# Designing a nanobody against RluF

The target is the bacterial dual-specificity RNA pseudouridine synthase RluF.

Target sequence: MTLSEPVRLSKRMAELGLCSRREADVYIENGWVRVNGTPAVLGQKVSPNDRIDLDKRAHQQQAQRVTILLNKPVGFVSGQPEKNYRAAAELISEANRWQGDHSRIDFQPQHLRGLAPAGRLDIDSVGLLVLTQDGRIAKQLIGEHSNSEKEYLVRVRGNLSEQGLALLNHGLSLDGEALRPAKVTWQNADQLRFILKQGKKRQIRRMCELVGLRVVGLKRVRIGRVRLGNLPEGQWRYLAPNERF

Starting nanobody: EVQLVESGGGVVQPGRSLRLSCAASGFTLWIYIIHWVRQAPGKGLEWIGNIQPSGSTNYNPSLKSLVTISRDDSTNTLYLQMNSLRAEDTAIYYCARPGGWGSEYYDIRALGYWGKGTLVTVSS

Structure prediction before any mutation:
């Protein structure tokens, strides 16, 4: 038996996996959340034994959430714009939807609301960027305990020794911390293939620098089981209902 | 397929202005960084400038006061305005797009898609 201090209702709802904290605030404001049968208020605190019930309208809203896969071009920021760079989310329009999108999801303007990147790509990187309305997917991909694989093609200049390749796989440190093992192999004469389960700031570029390589191009081609595939640069598709990262 | 087609070249008197066009097909122009590059007779490639997705432009410092790059997204067309033309501006003018990704967006030796060029001759 454990005594727990009360926590904010929105935090508790996120801990229970009912929704994200931001979604919880919206549901509470809409009157769609009850605590022990009583309509909840924003900022309310709850104990572990309190019953939290969601109205079916909250469940219906959750079922309509979408996740979007974008092939991000160079020159777009993944999150909020910096200076004069355009945000990758600006590419998410009906006109830019890939014709090969077989999800059968109808485009709706509300699909653009609350899209947040689940993972970042640097402005000079390209490839698979995930934008989602679903906080559960965001937690899976970039949460504190995320273990999702990310796969990259990396164009390099310079000479890589056998020892250098071994170090890229395991043995390097960044920011005073030993890196987790990676899978690094040659894809062709000037491209390496990286599979990582971690994503420190500009990690691949810094790893390559430590072994005498210069990165001249970087493309993310997979996150978990979801591949970029034939999705053209600058276009996007929905994550299909049966697709899992 | 990706295609770039330059036009608007010809013979022009010194001191005059000229606007070149680059019509793009097979891709959405504004999504990419696009470059203007020229090659004078017997010389190497000279970068003129580029335009970014945001509309921001960058220019070769030696040409900065003489050229302006613009883009019309509705017609998928890039422009190069050149003013106060001199005999030394005689060249074949190209528009070019990166063929890949990453830092080669800025290295003219790594650009993968080029037009055939349009000849500008500045002559009395």
């Amino acid at each position: 038996m454990t005594l727990s201090e009360p926590v904010r209702l929105s935090k508790r709802m996120a801990e229970l996996g009912l929704c994200s904290r931001r979604e919880a605030d919206v549901y509470i404001e809409n009157g769609w959340v009850r605590v022990n049968g009583t309509p909840a208020v924003l900022g309310q605190k709850v104990s572990p034994n309190d019953r939290i019930d969601l109205d079916k309208r909250a469940h219906q809203q959750q079922a309509q959430r979408v996740t979007i896969l974008l092939n991000k071009p160079v020159g777009f920021v993944s999150g909020q714009p910096e200076k004069n760079y355009r945000a990758a989310a600006e590419l998410i329009s009906e006109a830019n939807r890939w014709q090969g999108d077989h999800s059968r999801i109808d485009f709706q303007p509300q699909h653009l609301r609350g899209l947040a990147p689940a993972g970042r790509l640097d402005i000079d990187s390209v490839g698979l960027l995930v934008l989602t309305q679903d906080g559960r997917i965001a937690k899976q991909l970039i949460g504190e305990h995320s273990n999702s694989e990310k796969e990259y093609l990396v164009r390099v200049r310079g000479n890589l020794s056998e020892q250098g390749l071994a170090l890229l796989n395991h043995g390097l440190s960044l920011d005073g911390e030993a890196l987790r093992p990676a899978k690094v192999t040659w894809q062709n004469a000037d491209q390496l293939r990286f599979i990582l389960k971690q994503g420190k700031k500009r990690q691949i570029r810094r790893m390559c620098e430590l072994v005498g390589l210069r990165v001249v191009g970087l493309k993310r081609v997979r996150i978990g089981r979801v591949r970029l595939g034939n999705l053209p640069e600058g276009q996007w598709r929905y994550l299909a209902p049966n697709e899992r990262f | 397929e990706v295609q770039l087609v330059e036009s608007g070249g010809g013979v022009v008197q010194p001191g005059r202005s000229l606007r070149l066009s680059c019509a793009a097909s097979g891709f959405t122009l504004w999504i990419y960084i696009i470059h203007w590059v020229r090659q004078a007779p017997g010389k190497g490639l000279e970068w003129i400038g580029n335009i970014q997705p945001s509309g921001s432009t960058n220019y070769n410092p030696s040409l900065k006061s003489l050229v302006t790059i613009s883009r019309d997204d509705s017609t998928n067309t890039l422009y190069l305005q050149m003013n106060s033309l001199r005999a030394e501006d005689t060249a074949i003018y190209y528009c070019a797009r990166p063929g890949g990704w990453g830092s080669e967006y800025y290295d003219i030796r790594a650009l993968g898609y080029w037009g055939k060029g349009t000849l500008v001759t500045v002559s009395s």

Every structure and every effect on binding here is computed rather than measured, reflecting how a structure prediction model judges the interface.

## Round 1

What happens when the binder takes P to F at position 53 and W to Y at position 101? In CDR2, P53 meets target F76 and forms a backbone hydrogen bond with target R86. In CDR3, W101 lies against target V126, L153, R155, G217, L218 and K219.

Predicted affinity decreases sharply, and the starting design remains the reference. The variant cannot be placed reliably. Tyrosine may cover too little of the partly hydrophobic patch under tryptophan, though either mutation could be responsible.

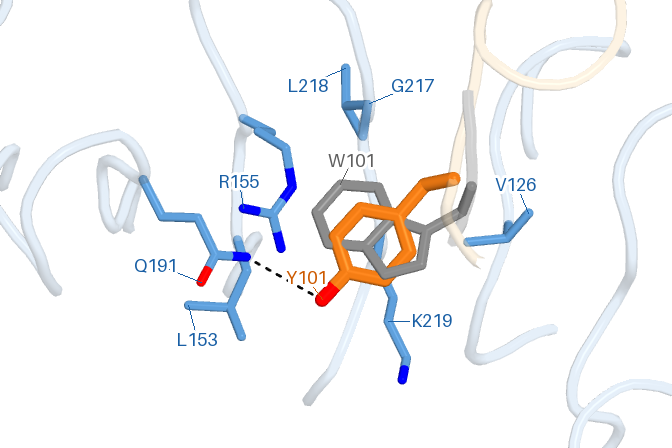
W to Y at position 101 (old side chain gray, new orange), with target V126, L153, R155, Q191 and G217 to K219 in blue. Dashes in these pictures mark polar contacts in a single prediction; the text follows the consensus of the predictions, so the two can differ.

## Round 2

Binder Y106, in CDR3, has no consistent contact with the target. Does Y to S at position 106 matter?

The mutation is disfavored by the calculation and is dropped. The binding geometry becomes uncertain, which direct contacts do not explain; perhaps the ring supports the loop.

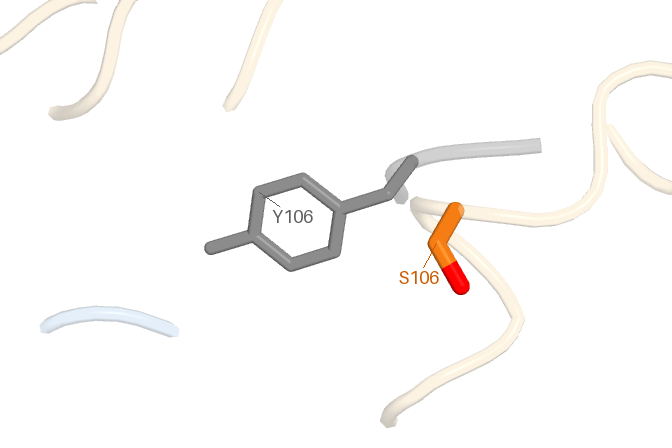
Y to S at position 106, with no target residue near enough to show.

## Round 3

How does CDR3 respond to S to M at position 103 plus Y to R at position 105? S103 grazes target V216, while Y105 rests on target V74.

The pair ranks worse, so the reference stands. No dependable complex emerges. Arginine may suit the nonpolar valine less well, or methionine may crowd the loop.

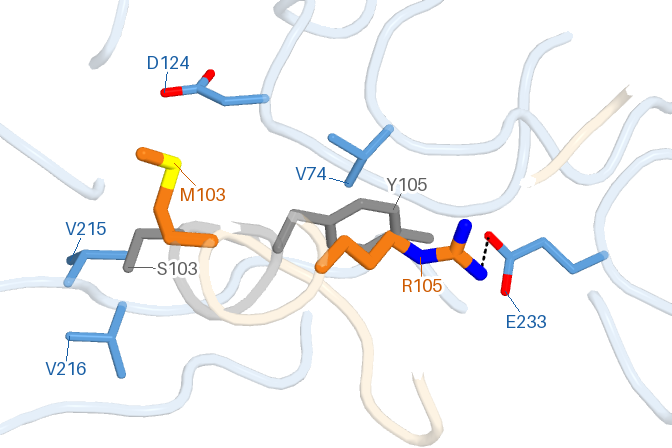
S to M at position 103 and Y to R at position 105, near target V74, D124, V215, V216 and E233.

## Round 4

What follows from S to M at position 56 with W to D at position 101? Binder S56, in CDR2, brushes target N84, and W101 covers the target patch around L153 and L218.

The calculation strongly disfavors this variant, which is set aside. Its placement is unresolved. A small, charged aspartate is probably a poor substitute for a broad ring, although the methionine's share is unknown.

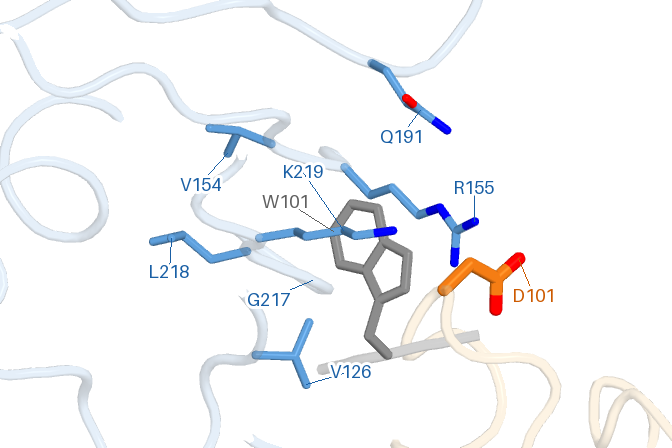
W to D at position 101, overlaid on the earlier design's pose, with target V126, R155, Q191 and L218.

## Round 5

Consider S to G at position 56 and G to I at position 102. Binder S56 skims target N84, and G102 in CDR3 skims target V216, G217 and L218. Which way does the prediction move?

It falls steeply, leaving the reference unchanged. The model finds no convincing arrangement. Branched isoleucine might strain a turn that glycine allows, or the new glycine might loosen CDR2.

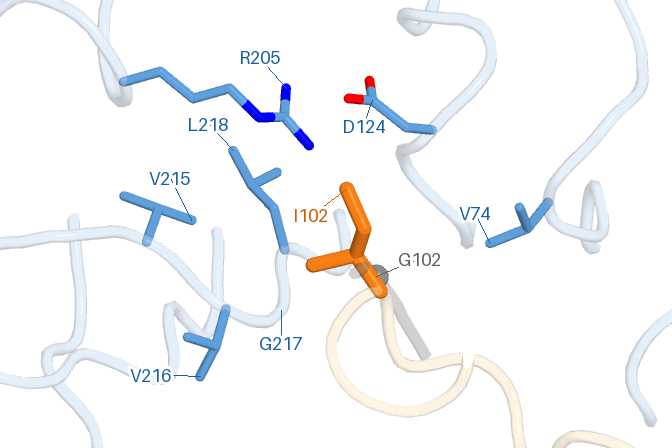
G to I at position 102, with target V74, D124, R205 and V215 to L218.

## Round 6

What about I to Y at position 33 with G to Y at position 102? Binder I33, in CDR1, only just reaches target V74, and G102 lightly meets target V216 to L218.

Predicted affinity increases, and this design becomes the reference. Y33 lies against target V74 and G75, while Y102 contacts target V216 and R155, hydrogen bonding to the latter. Binder I31 gains contact with target F76, and binder S103 meets target D124 and hydrogen bonds to its backbone. The rings plausibly fill space the smaller residues leave open.

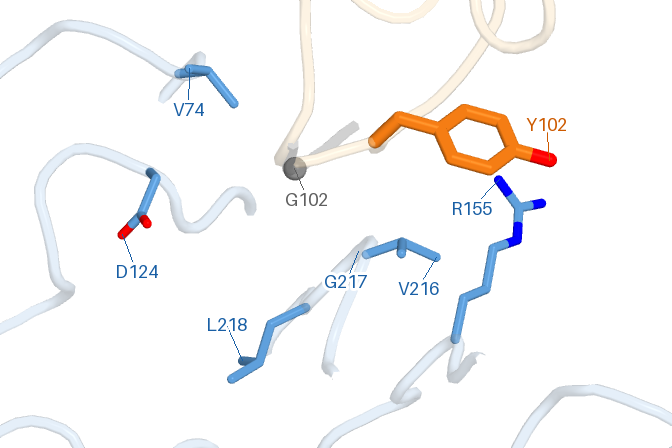
G to Y at position 102, with target V74, D124, R155 and V216 to L218.

## Round 7

Binder I108, in CDR3, makes no lasting target contact. What does I to L at position 108 do?

Leucine ranks better and is carried forward. It has no regular target partner either, and binder E104 loses its contact with target V216. The contacts leave the gain unexplained; an effect on loop shape is possible.

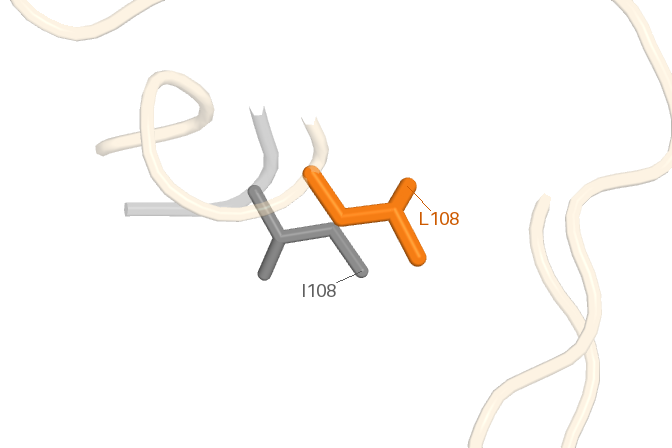
I to L at position 108, with no target residue in drawing range.

## Round 8

How do W to Y at position 101 and S to A at position 103 fare together? W101 spans its target patch, now including V154 and Q191. S103 hydrogen bonds to target R205 and the backbones of target D124 and V216.

They rank far worse than the reference and are discarded. No trustworthy binding mode remains. Shrinking the ring and removing serine's hydroxyl could both contribute.

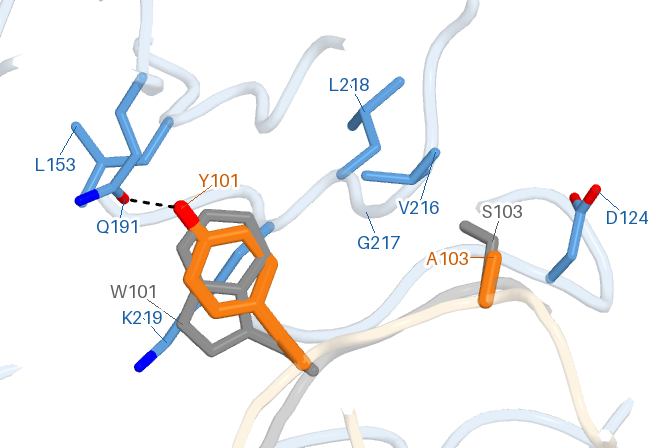
W to Y at position 101 and S to A at position 103, with target D124, L153, Q191 and V216 to K219.

## Round 9

Neither binder T28, in CDR1, nor L108 consistently touches the target. What comes of T to N at position 28 and L to I at position 108?

Predicted affinity decreases, and neither mutation is kept. The new residues also lack steady partners, while binder Y105 loses contact with target V74. This agrees with the preference for leucine in round 7, though asparagine may contribute.

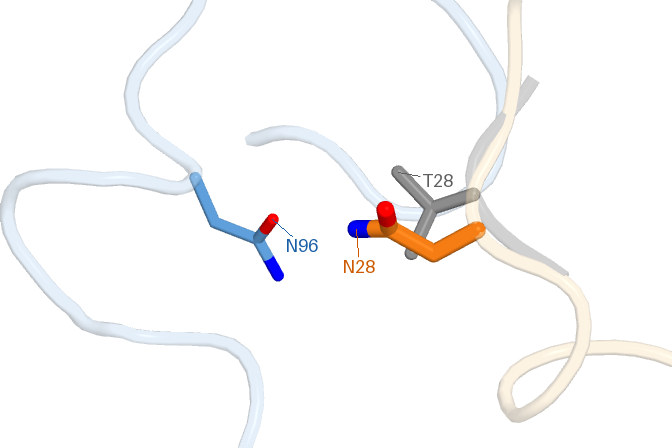
T to N at position 28, with target N96.

## Round 10

Binder I31, in CDR1, and P53 both lean on target F76. What is the effect of I to V at position 31 with P to V at position 53?

The combination is heavily disfavored by the calculation, and the reference holds. The model cannot settle on a complex. A shorter side chain and the loss of proline's rigidity may spoil the fit around the target's ring.

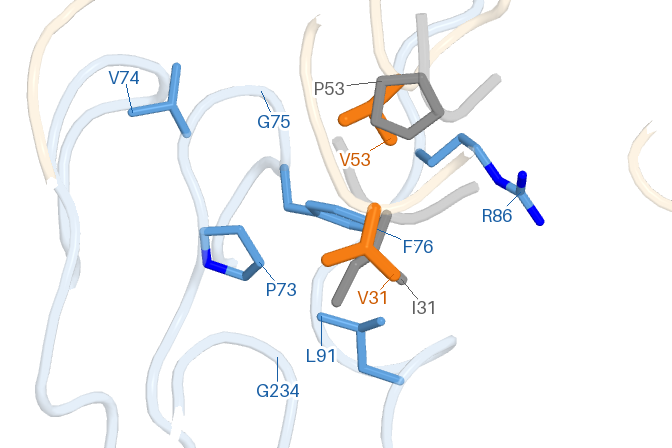
I to V at position 31 and P to V at position 53, with target P73 to F76, R86 and L91.

## Round 11

Binder Y33 sits against target V74 and G75. How does Y to I at position 33 compare with the reference?

It ranks far worse, so tyrosine stays. Isoleucine scarcely reaches target V74, binder Q52 loses a hydrogen bond to the target N84 backbone, and binder E104 regains target V216. This lone reversal isolates the value of Y33, whose longer reach probably helps seat CDR2 too.

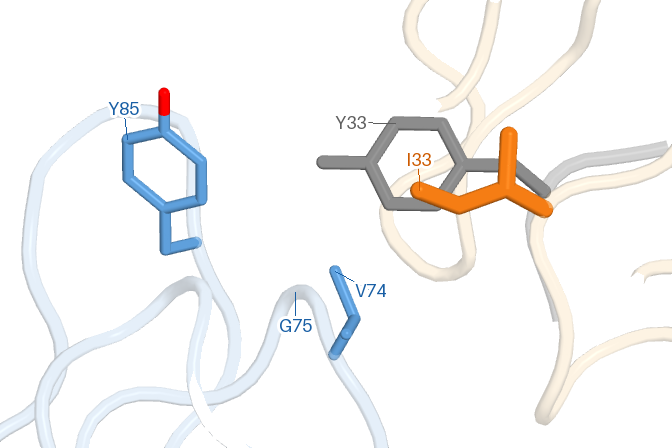
Y to I at position 33, with target V74, G75 and Y85.

## Round 12

Binder Y102 rests on target R155 and V216. What does Y to G at position 102 bring?

Predicted affinity decreases, and the reference is retained. Glycine only grazes target R155, V216 and G217, and binder S103 loses its hydrogen bonds to target R205 and the D124 backbone. Both tyrosines from round 6 therefore contribute, this one perhaps partly by positioning its neighbor.

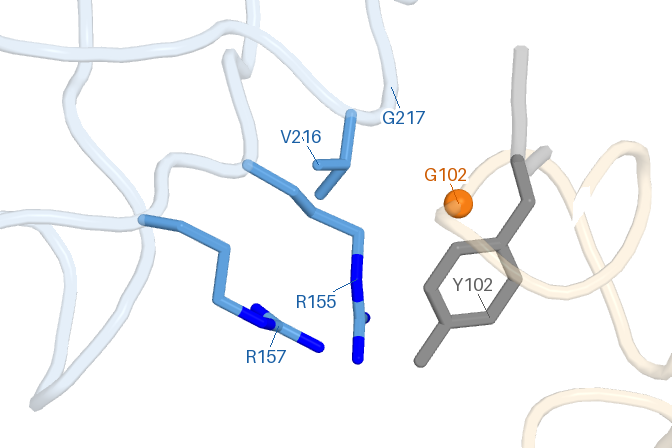
Y to G at position 102, with target R155, R157, V216 and G217.

## Round 13

What results from Y to R at position 32 and P to K at position 98? Binder Y32, in CDR1, contacts target E233, whereas P98, in CDR3, has no persistent target partner.

The pair is favored by the calculation and joins the reference. R32 keeps the contact with target E233 and adds a salt bridge. K98 makes no steady contact, and binder Y105 loses target V74. Charge pairing is a likely explanation, but neither mutation is tested alone.

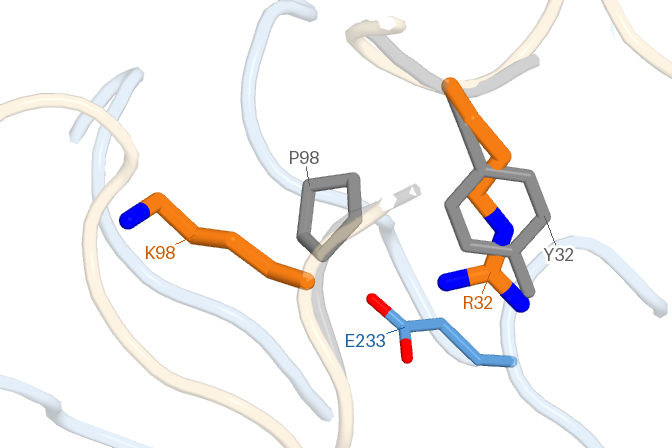
Y to R at position 32 and P to K at position 98, with target E233.

## Round 14

Binder R32 pairs with target E233, and Y102 lies along target R155 and V216. Where do R to V at position 32 and Y to K at position 102 lead?

Predicted affinity decreases greatly, and both are rejected. The binder's position becomes unclear. Valine cannot form the salt bridge, and lysine may be repelled by target R155; either could explain the loss.

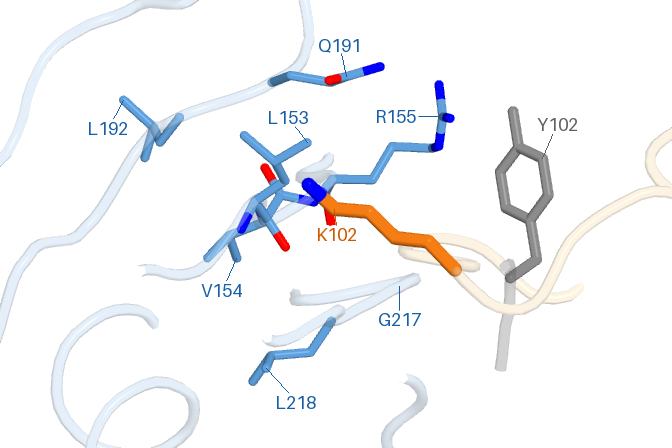
Y to K at position 102, overlaid on the earlier design's pose, with target L153 to R155, Q191, G217 and L218.

## What the predictions favor

The best design, from round 13, ranks far better than the start, and its interface is predicted with moderate confidence. Its new residues are R32, Y33, K98, Y102 and L108.

Final sequence: EVQLVESGGGVVQPGRSLRLSCAASGFTLWIRYIHWVRQAPGKGLEWIGNIQPSGSTNYNPSLKSLVTISRDDSTNTLYLQMNSLRAEDTAIYYCARKGGWYSEYYDLRALGYWGKGTLVTVSS

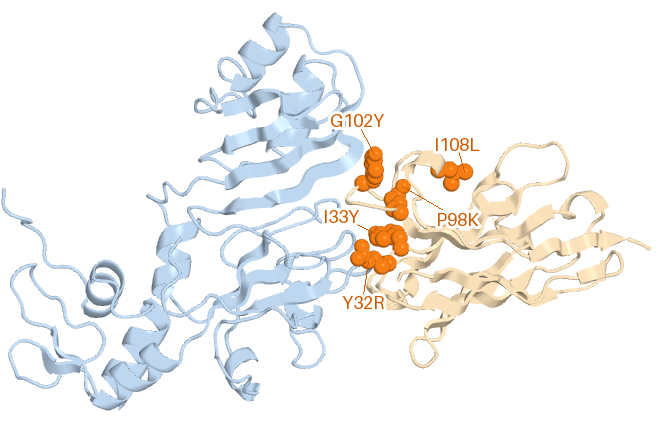
The final complex, target pale blue and binder pale orange, with side chains that differ from the start as orange spheres.

The predictions favor broad aromatic side chains on the binder: W101 across the target patch around L153 and L218, Y102 against target R155 and V216, and Y33 over target V74 and G75. Single reversals support both tyrosines, whereas W101 is only ever replaced alongside another mutation.

Around these, the favored design keeps nonpolar W30, I31 and P53 on target F76, and a positive R32 opposite target E233. Polar binder residues hydrogen bond to the target backbone, Q52 and S54 at N84, and S103 at D124 and V216. Binder Y106 and L108 are preferred despite lacking steady contacts.

The calculations argue against shrinking the binder's rings at positions 33, 102 and 106. Less directly, since the mutations come in pairs, they also discourage tyrosine or aspartate at 101, isoleucine or lysine at 102, replacing S103, and valines at 31 and 53.